The target is a STAS domain-containing protein from Nocardiaceae.

Target sequence: MTHVLLDQETEVQSSASASTLVVSGDIDLITAPSFARRLSEALEQNPHVELDMSGVTFFSSAGVDVFASVDTAGGRTLTITSCPLAVGRTLDVLGWPSHLRLPASASHA

Starting antibody Fv, numbered sequentially along each chain: VH: EVQLVESGGGLVQPGGSLRLSCAASGYTFTSHSIHWVRQAPGKGLEWIGGILVYWQDAIFSPKFKGRFTISADTSKNTAYLQMNSLRAEDTAVYYCARRKGVRGFAYWGQGTLVTVSS VL: DIQMTQSPSSLSASVGDRVTITCRASSSVSSRFLHWYQQKPGKAPKLLIYSASTLQSGVPSRFSGSRSGTDFTLTISSLQPEDFATYYCQQMQSLDLPGTFGQGTKVEIK

A model of the two together, with the target as the first chain:
């Protein structure tokens, strides 16, 4: 339960490419530094990063702090494409960082 | 601009039921939770609960769990507070409210009065 | 569960006075999750200060917020006639009880 698996995929599209990070397990005080490093590295490689957090089972305020610390200058975007209730509840209670996006309802067609 | 408008308040007898509505506009309804806060006459603010619309999942203060339910209809951009087994102490103005980012409740409706009396 | 205790429950002051309202948390609360509201009679609460010290847009600079330990303070540096209202603090750190409010402080102008 303390292990975090982070995968990255590069999606080739006609308009723009984005990297996908797949996040699973618990995001807590112990795992948050690893999550922060992987996220920062992904944003350095591709300014547009999408997070598949469907495998996240626990998400604490340490995870919220990771999102708050992300440098989004230069047109960078960070989107959660799959957001389980465990993540959404914590973000709702503690507040959504302004640069963090959920997919629009149309993207759930 | 974000707007929240409550409706459905009124006079109800003890033991009765009432459903309040919170009509939301000016933002993507599914992307934000809606919360209910009440205020008895001359008293302070009391959080009742909220609904995480994206997941259709309600959260409640323990005081209200079981008597009140919260739901949302995304086709109408409206959240509801269903109140059952009402008592005199439930007499209050009921507000719906929404956060702005990391801030507290930046958006409030005007409130709707519920009076529970024999 | 985090309780918020406000003091005083009420106060009377003159236009131009400095007013201080304190909100004490029963256990540690991060400044990020401590907010202040102003409520005038017959109106909904209005967010005044968020994250303990950041003024909401449109709020006059005579309002300020600060923290010392578990005590959070709202200060009005020079009270104006439009400032008589009831003020509430709120913590939003508790994942089970987001929106715990203090009991309120009523500010009356003499």
């Amino acid at each position: 339960m303390t292990h975090v698996l982070l995968d990255q995929e590069t999606e080739v599209q006609s308009s723009a490419s984005a990297s996908t990070l797949v996040v699973s397990g618990d995001i807590d005080l112990i795992t948050a530094p690893s999550f922060a490093r992987r996220l920062s590295e992904a944003l350095e490689q591709n300014p547009h990063v999408e997070l598949d957090m469907s495998g996240v089972t626990f998400f604490s305020s340490a995870g919220v702090d990771v999102f708050a610390s992300v440098d989004t200058a230069g047109g960078r975007t960070l989107t959660i494409t799959s957001c389980p209730l465990a993540v959404g509840r914590t973000l709702d209670v503690l507040g959504w960082p302004s640069h963090l996006r959920l997919p629009a309802s149309a993207s759930h067609a | 601009e974000v707007q929240l408008v409550e409706s459905g308040g009124g006079l109800v007898q003890p033991g009765g039921s009432l459903r309040l509505s919170c009509a939301a506009s000016g933002y993507t309804f599914t992307s934000h939770s809606i919360h209910w806060v009440r205020q008895a006459p001359g008293k302070g603010l009391e959080w009742i609960g909220g609904i995480l619309v994206y997941w259709q999942d309600a959260i409640f203060s323990p005081k209200f769990k079981g008597r009140f339910t919260i739901s949302a209809d995304t086709s109408k951009n409206t959240a509801y507070l269903q109140m059952n087994s009402l008592r005199a102490e439930d007499t209050a103005v009921y507000y719906c409210a929404r956060r702005k980012g990391v801030r507290g409740f930046a958006y409030w409706g005007q409130g709707t009065l519920v009076t529970v009396s024999s | 569960d985090i309780q918020m205790t406000q003091s005083p429950s009420s106060l009377s002051a003159s236009v131009g006075d400095r007013v201080t309202i304190t909100c004490r948390a029963s256990s540690s609360v991060s400044s990020r999750f401590l907010h202040w509201y102003q409520q005038k009679p017959g109106k909904a609460p209005k967010l005044l200060i968020y994250s303990a010290s950041t003024l909401q847009s449109g709020v006059p600079s005579r309002f300020s917020g600060s923290r010392s330990g578990t005590d959070f303070t709202l200060t009005i540096s020079s009270l104006q006639p439009e400032d008589f209202a009831t003020y509430y603090c709120q913590q939003m750190q508790s994942l089970d009880l987001p929106g715990t409010f203090g009991q309120g402080t009523k500010v009356e102008i003499k």

All structures and outcomes here come from computational prediction, and none has been measured in an assay.

## Variant 1: CDR-H1

With heavy T30→N, the antibody is predicted to bind more tightly. The threonine only grazes target S105, whereas the asparagine hydrogen-bonds to the backbone of target P103. Heavy S31 also gains a backbone hydrogen bond to target W96, and heavy Y54 meets target P103, suggesting a closer fit along this loop. This becomes the current lead.

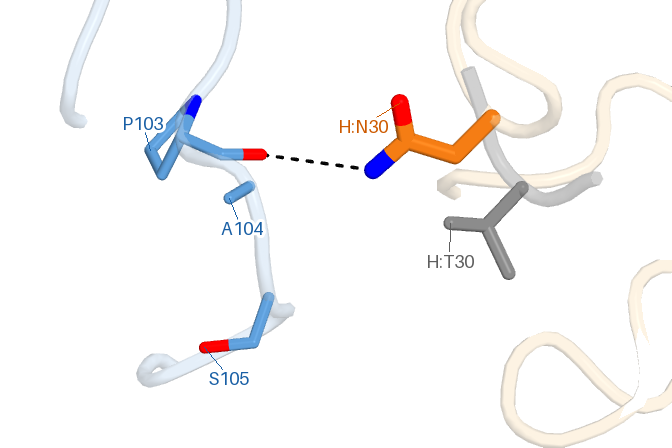
Heavy T30→N beside target P103, A104 and S105, with the old side chain gray, the new one orange and target residues blue. Only one of the repeated predictions is pictured each time, with dashes for its possible hydrogen bonds; the description keeps to bonds found in a majority of the models.

## Variant 2: CDR-H2 and the light chain

Heavy W55→F / light S30→D / light Q93→D / light P98→R is predicted to bind more weakly. Phenylalanine still lies against target C83, P84, L85 and G88. Lacking the indole NH and the second ring, however, it loses the hydrogen bond to the C83 backbone and the contact with target W96. That is the likeliest cost, although the light mutations, which make little or no contact, may contribute.

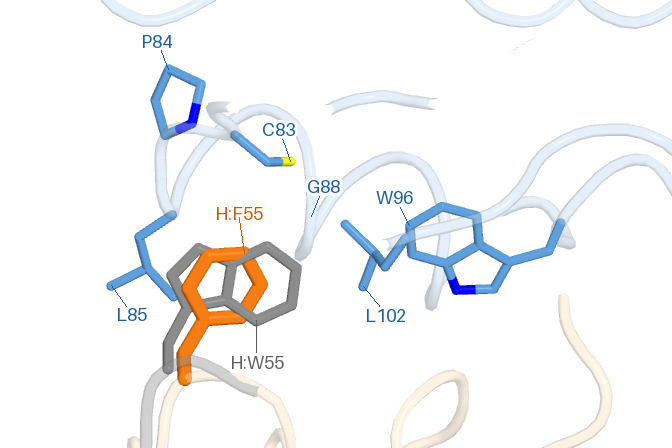
Heavy W55→F with target C83, P84, L85, G88, W96 and L102.

## Variant 3: CDR-H1, CDR-H3 and CDR-L3

The combination heavy T28→S / heavy K100→G / heavy F105→Y / light Q93→D is predicted to bind more tightly. None of these positions touches the target consistently, before or after. Heavy W55 gains contact with target L102, perhaps through a shift in the loops, but the contacts do not identify a responsible mutation. All four are carried forward.

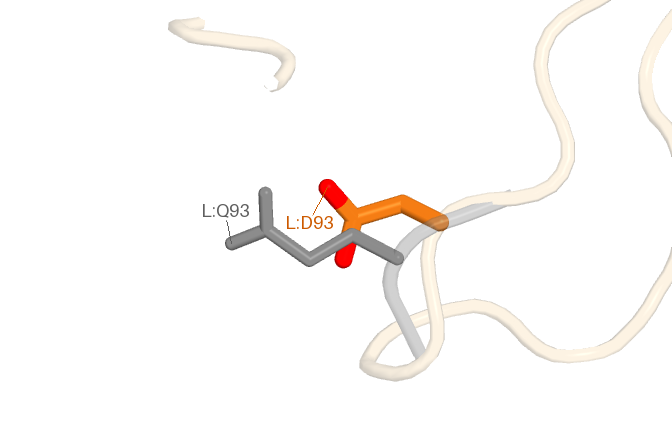
Light Q93→D, with no target residue near enough to be drawn.

## Variant 4: CDR-H1 and CDR-H3

Predicted binding weakens with heavy S31→H / heavy R99→L. Histidine touches target L102 but gives up the serine's contacts with target W96. Leucine cannot replace the arginine's salt bridge to target D92, and it loses target V93 too. Heavy N30 also loses its hydrogen bond to target P103. Leaving the D92 carboxylate beside a nonpolar side chain plausibly explains part of the decline.

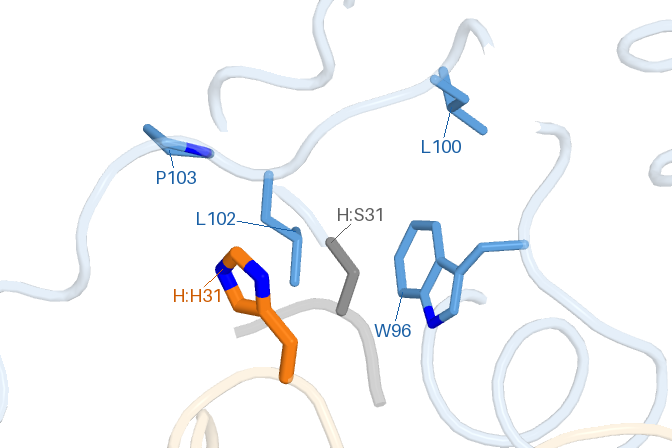
Heavy S31→H among target W96, L100, L102 and P103.

## Variant 5: Heavy-chain reversions

Heavy S28→T / heavy N30→T / heavy G100→K / heavy Y105→F restores the starting heavy chain and is predicted to bind far more weakly than the current lead. Heavy N30 had touched target L102 and hydrogen-bonded to the P103 and A104 backbone, while threonine here only brushes target S105. Heavy S31 and W55 lose packing as well. The hold on this loop appears to loosen, though no single reversion can be blamed.

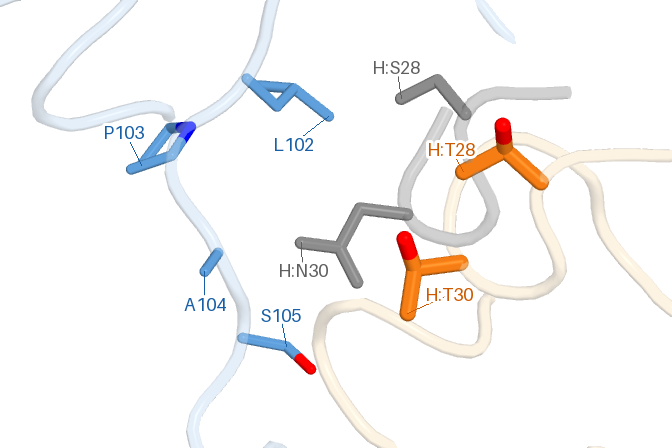
Heavy N30→T / heavy S28→T near target L102, P103, A104 and S105.

## Variant 6: Four loops

Heavy S31→L / heavy W55→V / heavy V102→A / light S94→D is predicted to bind much more weakly. No reliable complex emerges, so the new contacts are unknown. Valine is probably too small to cover the surface under heavy W55. The other mutations alter contacts with target W96, L94 and V93, respectively, in the last case bringing a charge to a hydrophobic neighbor.

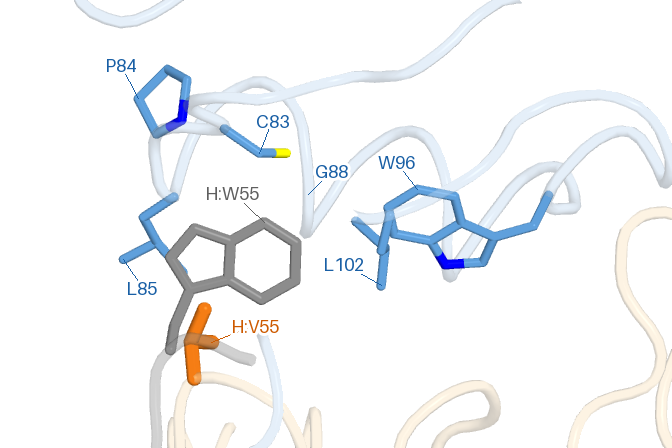
Heavy W55→V with target C83, P84, L85, G88, W96 and L102.

## Variant 7: CDR-H1 and CDR-H2

For heavy N30→W / heavy S33→R / heavy Y54→F / heavy W55→H, predicted binding falls sharply, and the antibody's placement is uncertain. Bulky residues replace heavy N30 and S33, which hydrogen-bond to the target loop and to target D92. Both aromatics beside target L102 also change. Crowding and lost packing are plausible but cannot be separated.

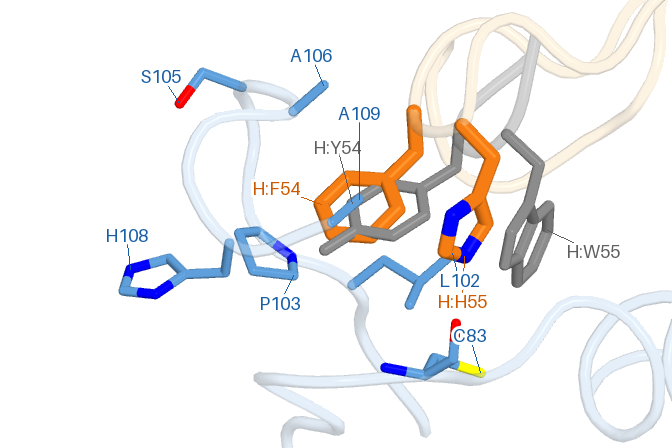
Heavy W55→H / heavy Y54→F, laid onto the earlier design's pose, near target C83, L102, P103, S105 and A106.

## Variant 8: Heavy 31 and 55

The pair heavy S31→W / heavy W55→V is predicted to bind far more weakly, with no dependable structure to inspect. A large ring replaces the small serine next to target W96, while the indole reaching from target C83 to L102 disappears. Either could be costly, but the loss of heavy W55 recurs from variants 2, 6 and 7.

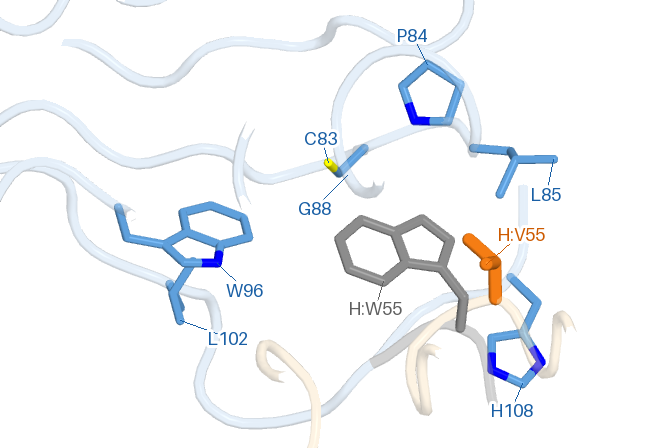
Heavy W55→V beside target C83, P84, L85, G88, W96 and L102.

## Variant 9: CDR-H1 and CDR-L1

Heavy S33→N / light R32→H brings a large drop in predicted binding, and the modelled arrangement is unreliable. In the current lead, heavy S33 hydrogen-bonds to target D92 through both backbone and side chain, while light R32 merely skims target L94. Disturbed bonding to D92 is a reasonable suspect, but neither mutation is tested alone.

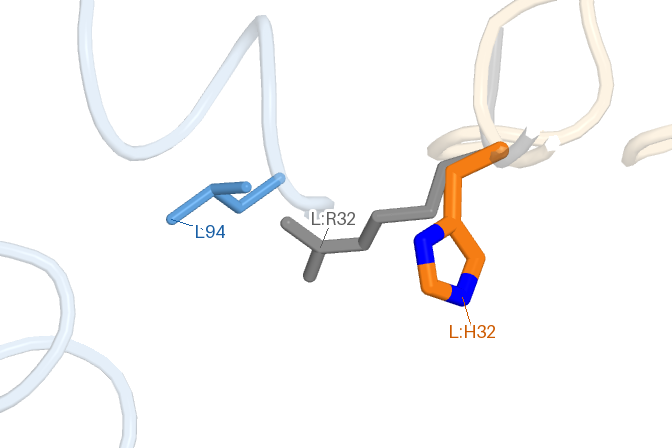
Light R32→H, laid onto the earlier design's pose, beside target L94.

## Variant 10: Heavy 33

Heavy S33→Y is predicted to bind about as tightly as the current lead. Tyrosine keeps the backbone hydrogen bond to target D92, rests against target R89 and D92, and hydrogen-bonds to R89. The serine's side-chain bond to D92 goes, but heavy H32 supplies one. Losses at heavy N30, L52 and W55 seem to offset the gains. A large residue can evidently fit here, though serine stays.

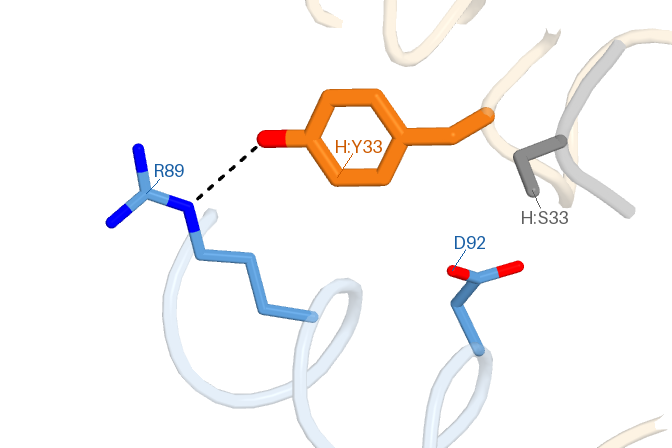
Heavy S33→Y with target R89 and D92.

## Variant 11: CDR-H2, CDR-H3 and CDR-L1

Heavy Y54→F / heavy W55→F / heavy R99→K / light F33→Y is predicted to bind much more weakly and yields no trustworthy complex. Each mutation is conservative, yet together they remove the indole that bonds to target C83, alter the charged partner of target D92, and add a hydroxyl near target V93. Small disruptions may accumulate.

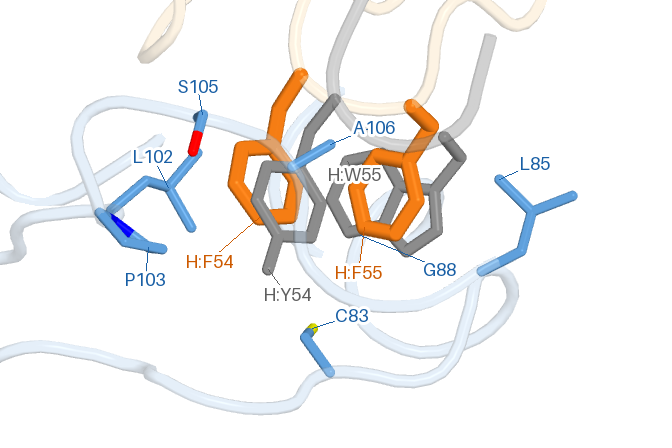
Heavy W55→F / heavy Y54→F near target C83, L85, G88, L102, P103, S105 and A106.

## Variant 12: CDR-H3 and CDR-L3

Predicted binding tightens with heavy R99→N / light M92→K / light P98→R / light G99→A. Asparagine trades the salt bridge and the target V93 contact for hydrogen bonds to the side chain and backbone of target D92. Heavy V102 gains a backbone-to-backbone hydrogen bond with target L94. D92 therefore seems not to need a positive partner at heavy 99. The light mutations make no lasting contact but could reshape the loops, so credit belongs to the set, which becomes the current lead.

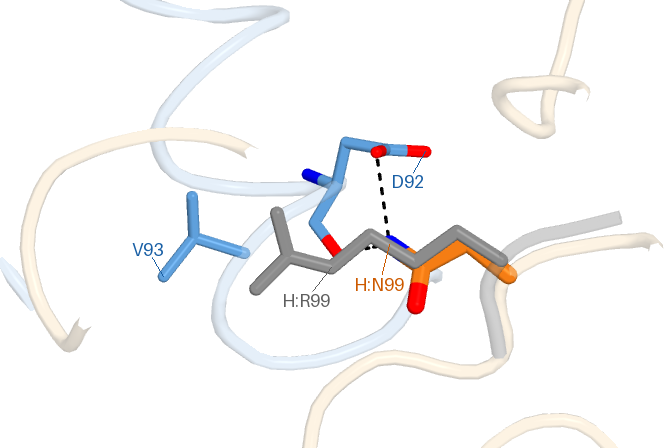
Heavy R99→N beside target D92 and V93.

## Variant 13: Heavy 54

On its own, heavy Y54→F leaves predicted binding essentially unchanged. Both rings lie against target L102, P103 and A106, suggesting that the hydroxyl adds little and that this mutation alone does not explain variants 7 and 11. Tyrosine is retained.

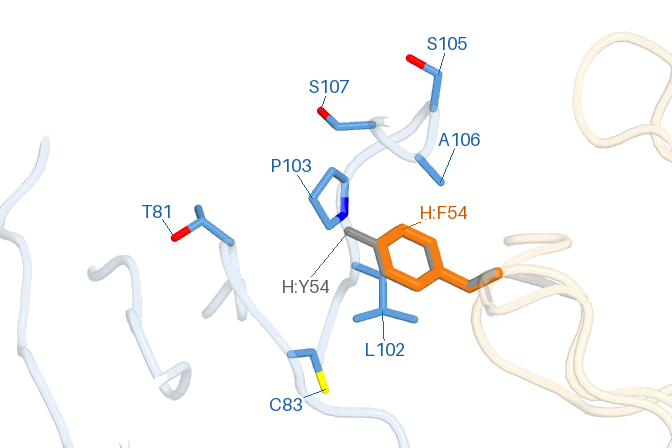
Heavy Y54→F with target residues including L102, P103, S105 and A106.

## Variant 14: CDR-H2 and CDR-L3

Heavy D57→Y / light L97→V is predicted to bind with much the same strength. Tyrosine keeps the contact with target L85 and exchanges the salt bridge to target R89 for a hydrogen bond. Valine settles against target D92, which leucine only grazed. The salt bridge appears replaceable in this pairing, and the current lead stands.

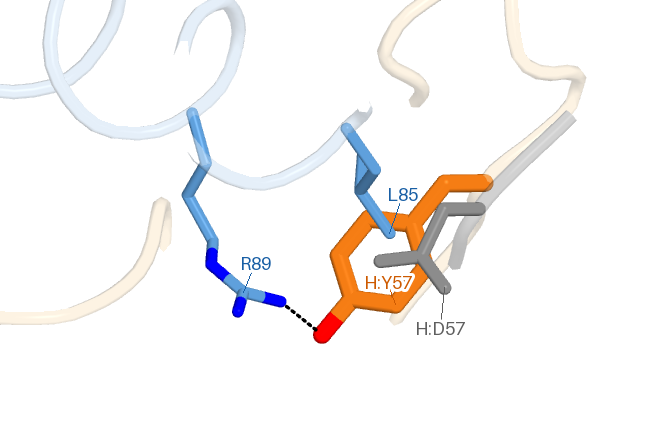
Heavy D57→Y beside target L85 and R89.

## Variant 15: Heavy 30 and 31

With heavy N30→T / heavy S31→V, the antibody is predicted to bind more tightly. Valine loses the backbone hydrogen bond to target W96 but nestles against both W96 and L102, a good match for a compact hydrophobic side chain. Threonine touches target L102 and A104 and, unlike in variant 5, keeps the hydrogen bond to the P103 backbone, though not the one to A104. Its fit thus seems to depend on its surroundings. Both mutations are kept.

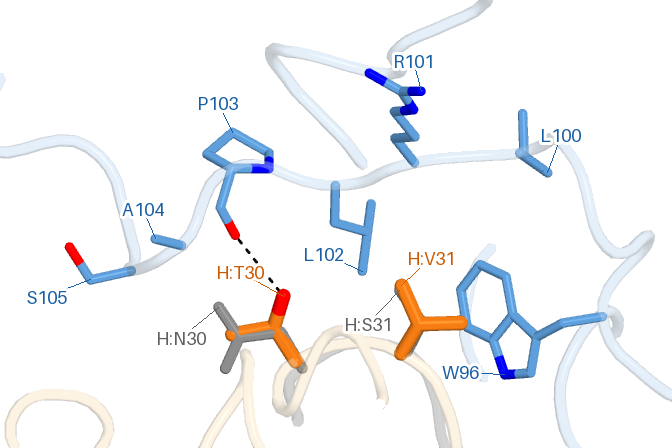
Heavy N30→T / heavy S31→V among target W96, L102, P103, A104 and S105.

## What the predictions favor

Variant 15 is the best design overall and is predicted to bind far more tightly than the start. It carries heavy T28→S / S31→V / R99→N / K100→G / F105→Y and light M92→K / Q93→D / P98→R / G99→A.

Final sequence: VH: EVQLVESGGGLVQPGGSLRLSCAASGYSFTVHSIHWVRQAPGKGLEWIGGILVYWQDAIFSPKFKGRFTISADTSKNTAYLQMNSLRAEDTAVYYCARNGGVRGYAYWGQGTLVTVSS VL: DIQMTQSPSSLSASVGDRVTITCRASSSVSSRFLHWYQQKPGKAPKLLIYSASTLQSGVPSRFSGSRSGTDFTLTISSLQPEDFATYYCQQKDSLDLRATFGQGTKVEIK

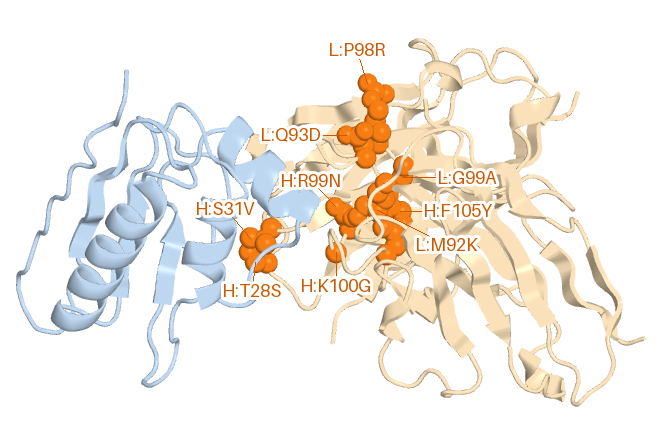
The final complex, with the target pale blue, the binder pale orange and side chains that differ from the start as orange spheres.

The predictions favor tryptophan at heavy 55, bonding to the target C83 backbone and spanning P84, L85, G88, W96 and L102. Along the target's L102–A106 loop, they favor an aromatic ring at heavy 54 and a small hydrogen-bonding residue at heavy 30. Compact valine suits heavy 31, against target W96 and L102.

Target D92 is best served by hydrogen-bond donors, here heavy S33 and N99. Hydrophobic heavy L52, heavy V102 and light F33 cover target R89, L94 and V93, respectively, while heavy 57 tolerates aspartate or tyrosine.

The changes to avoid are a smaller residue at heavy 55, a bulky one at heavy 31 and a nonpolar one at heavy 99, although each appears only alongside other mutations.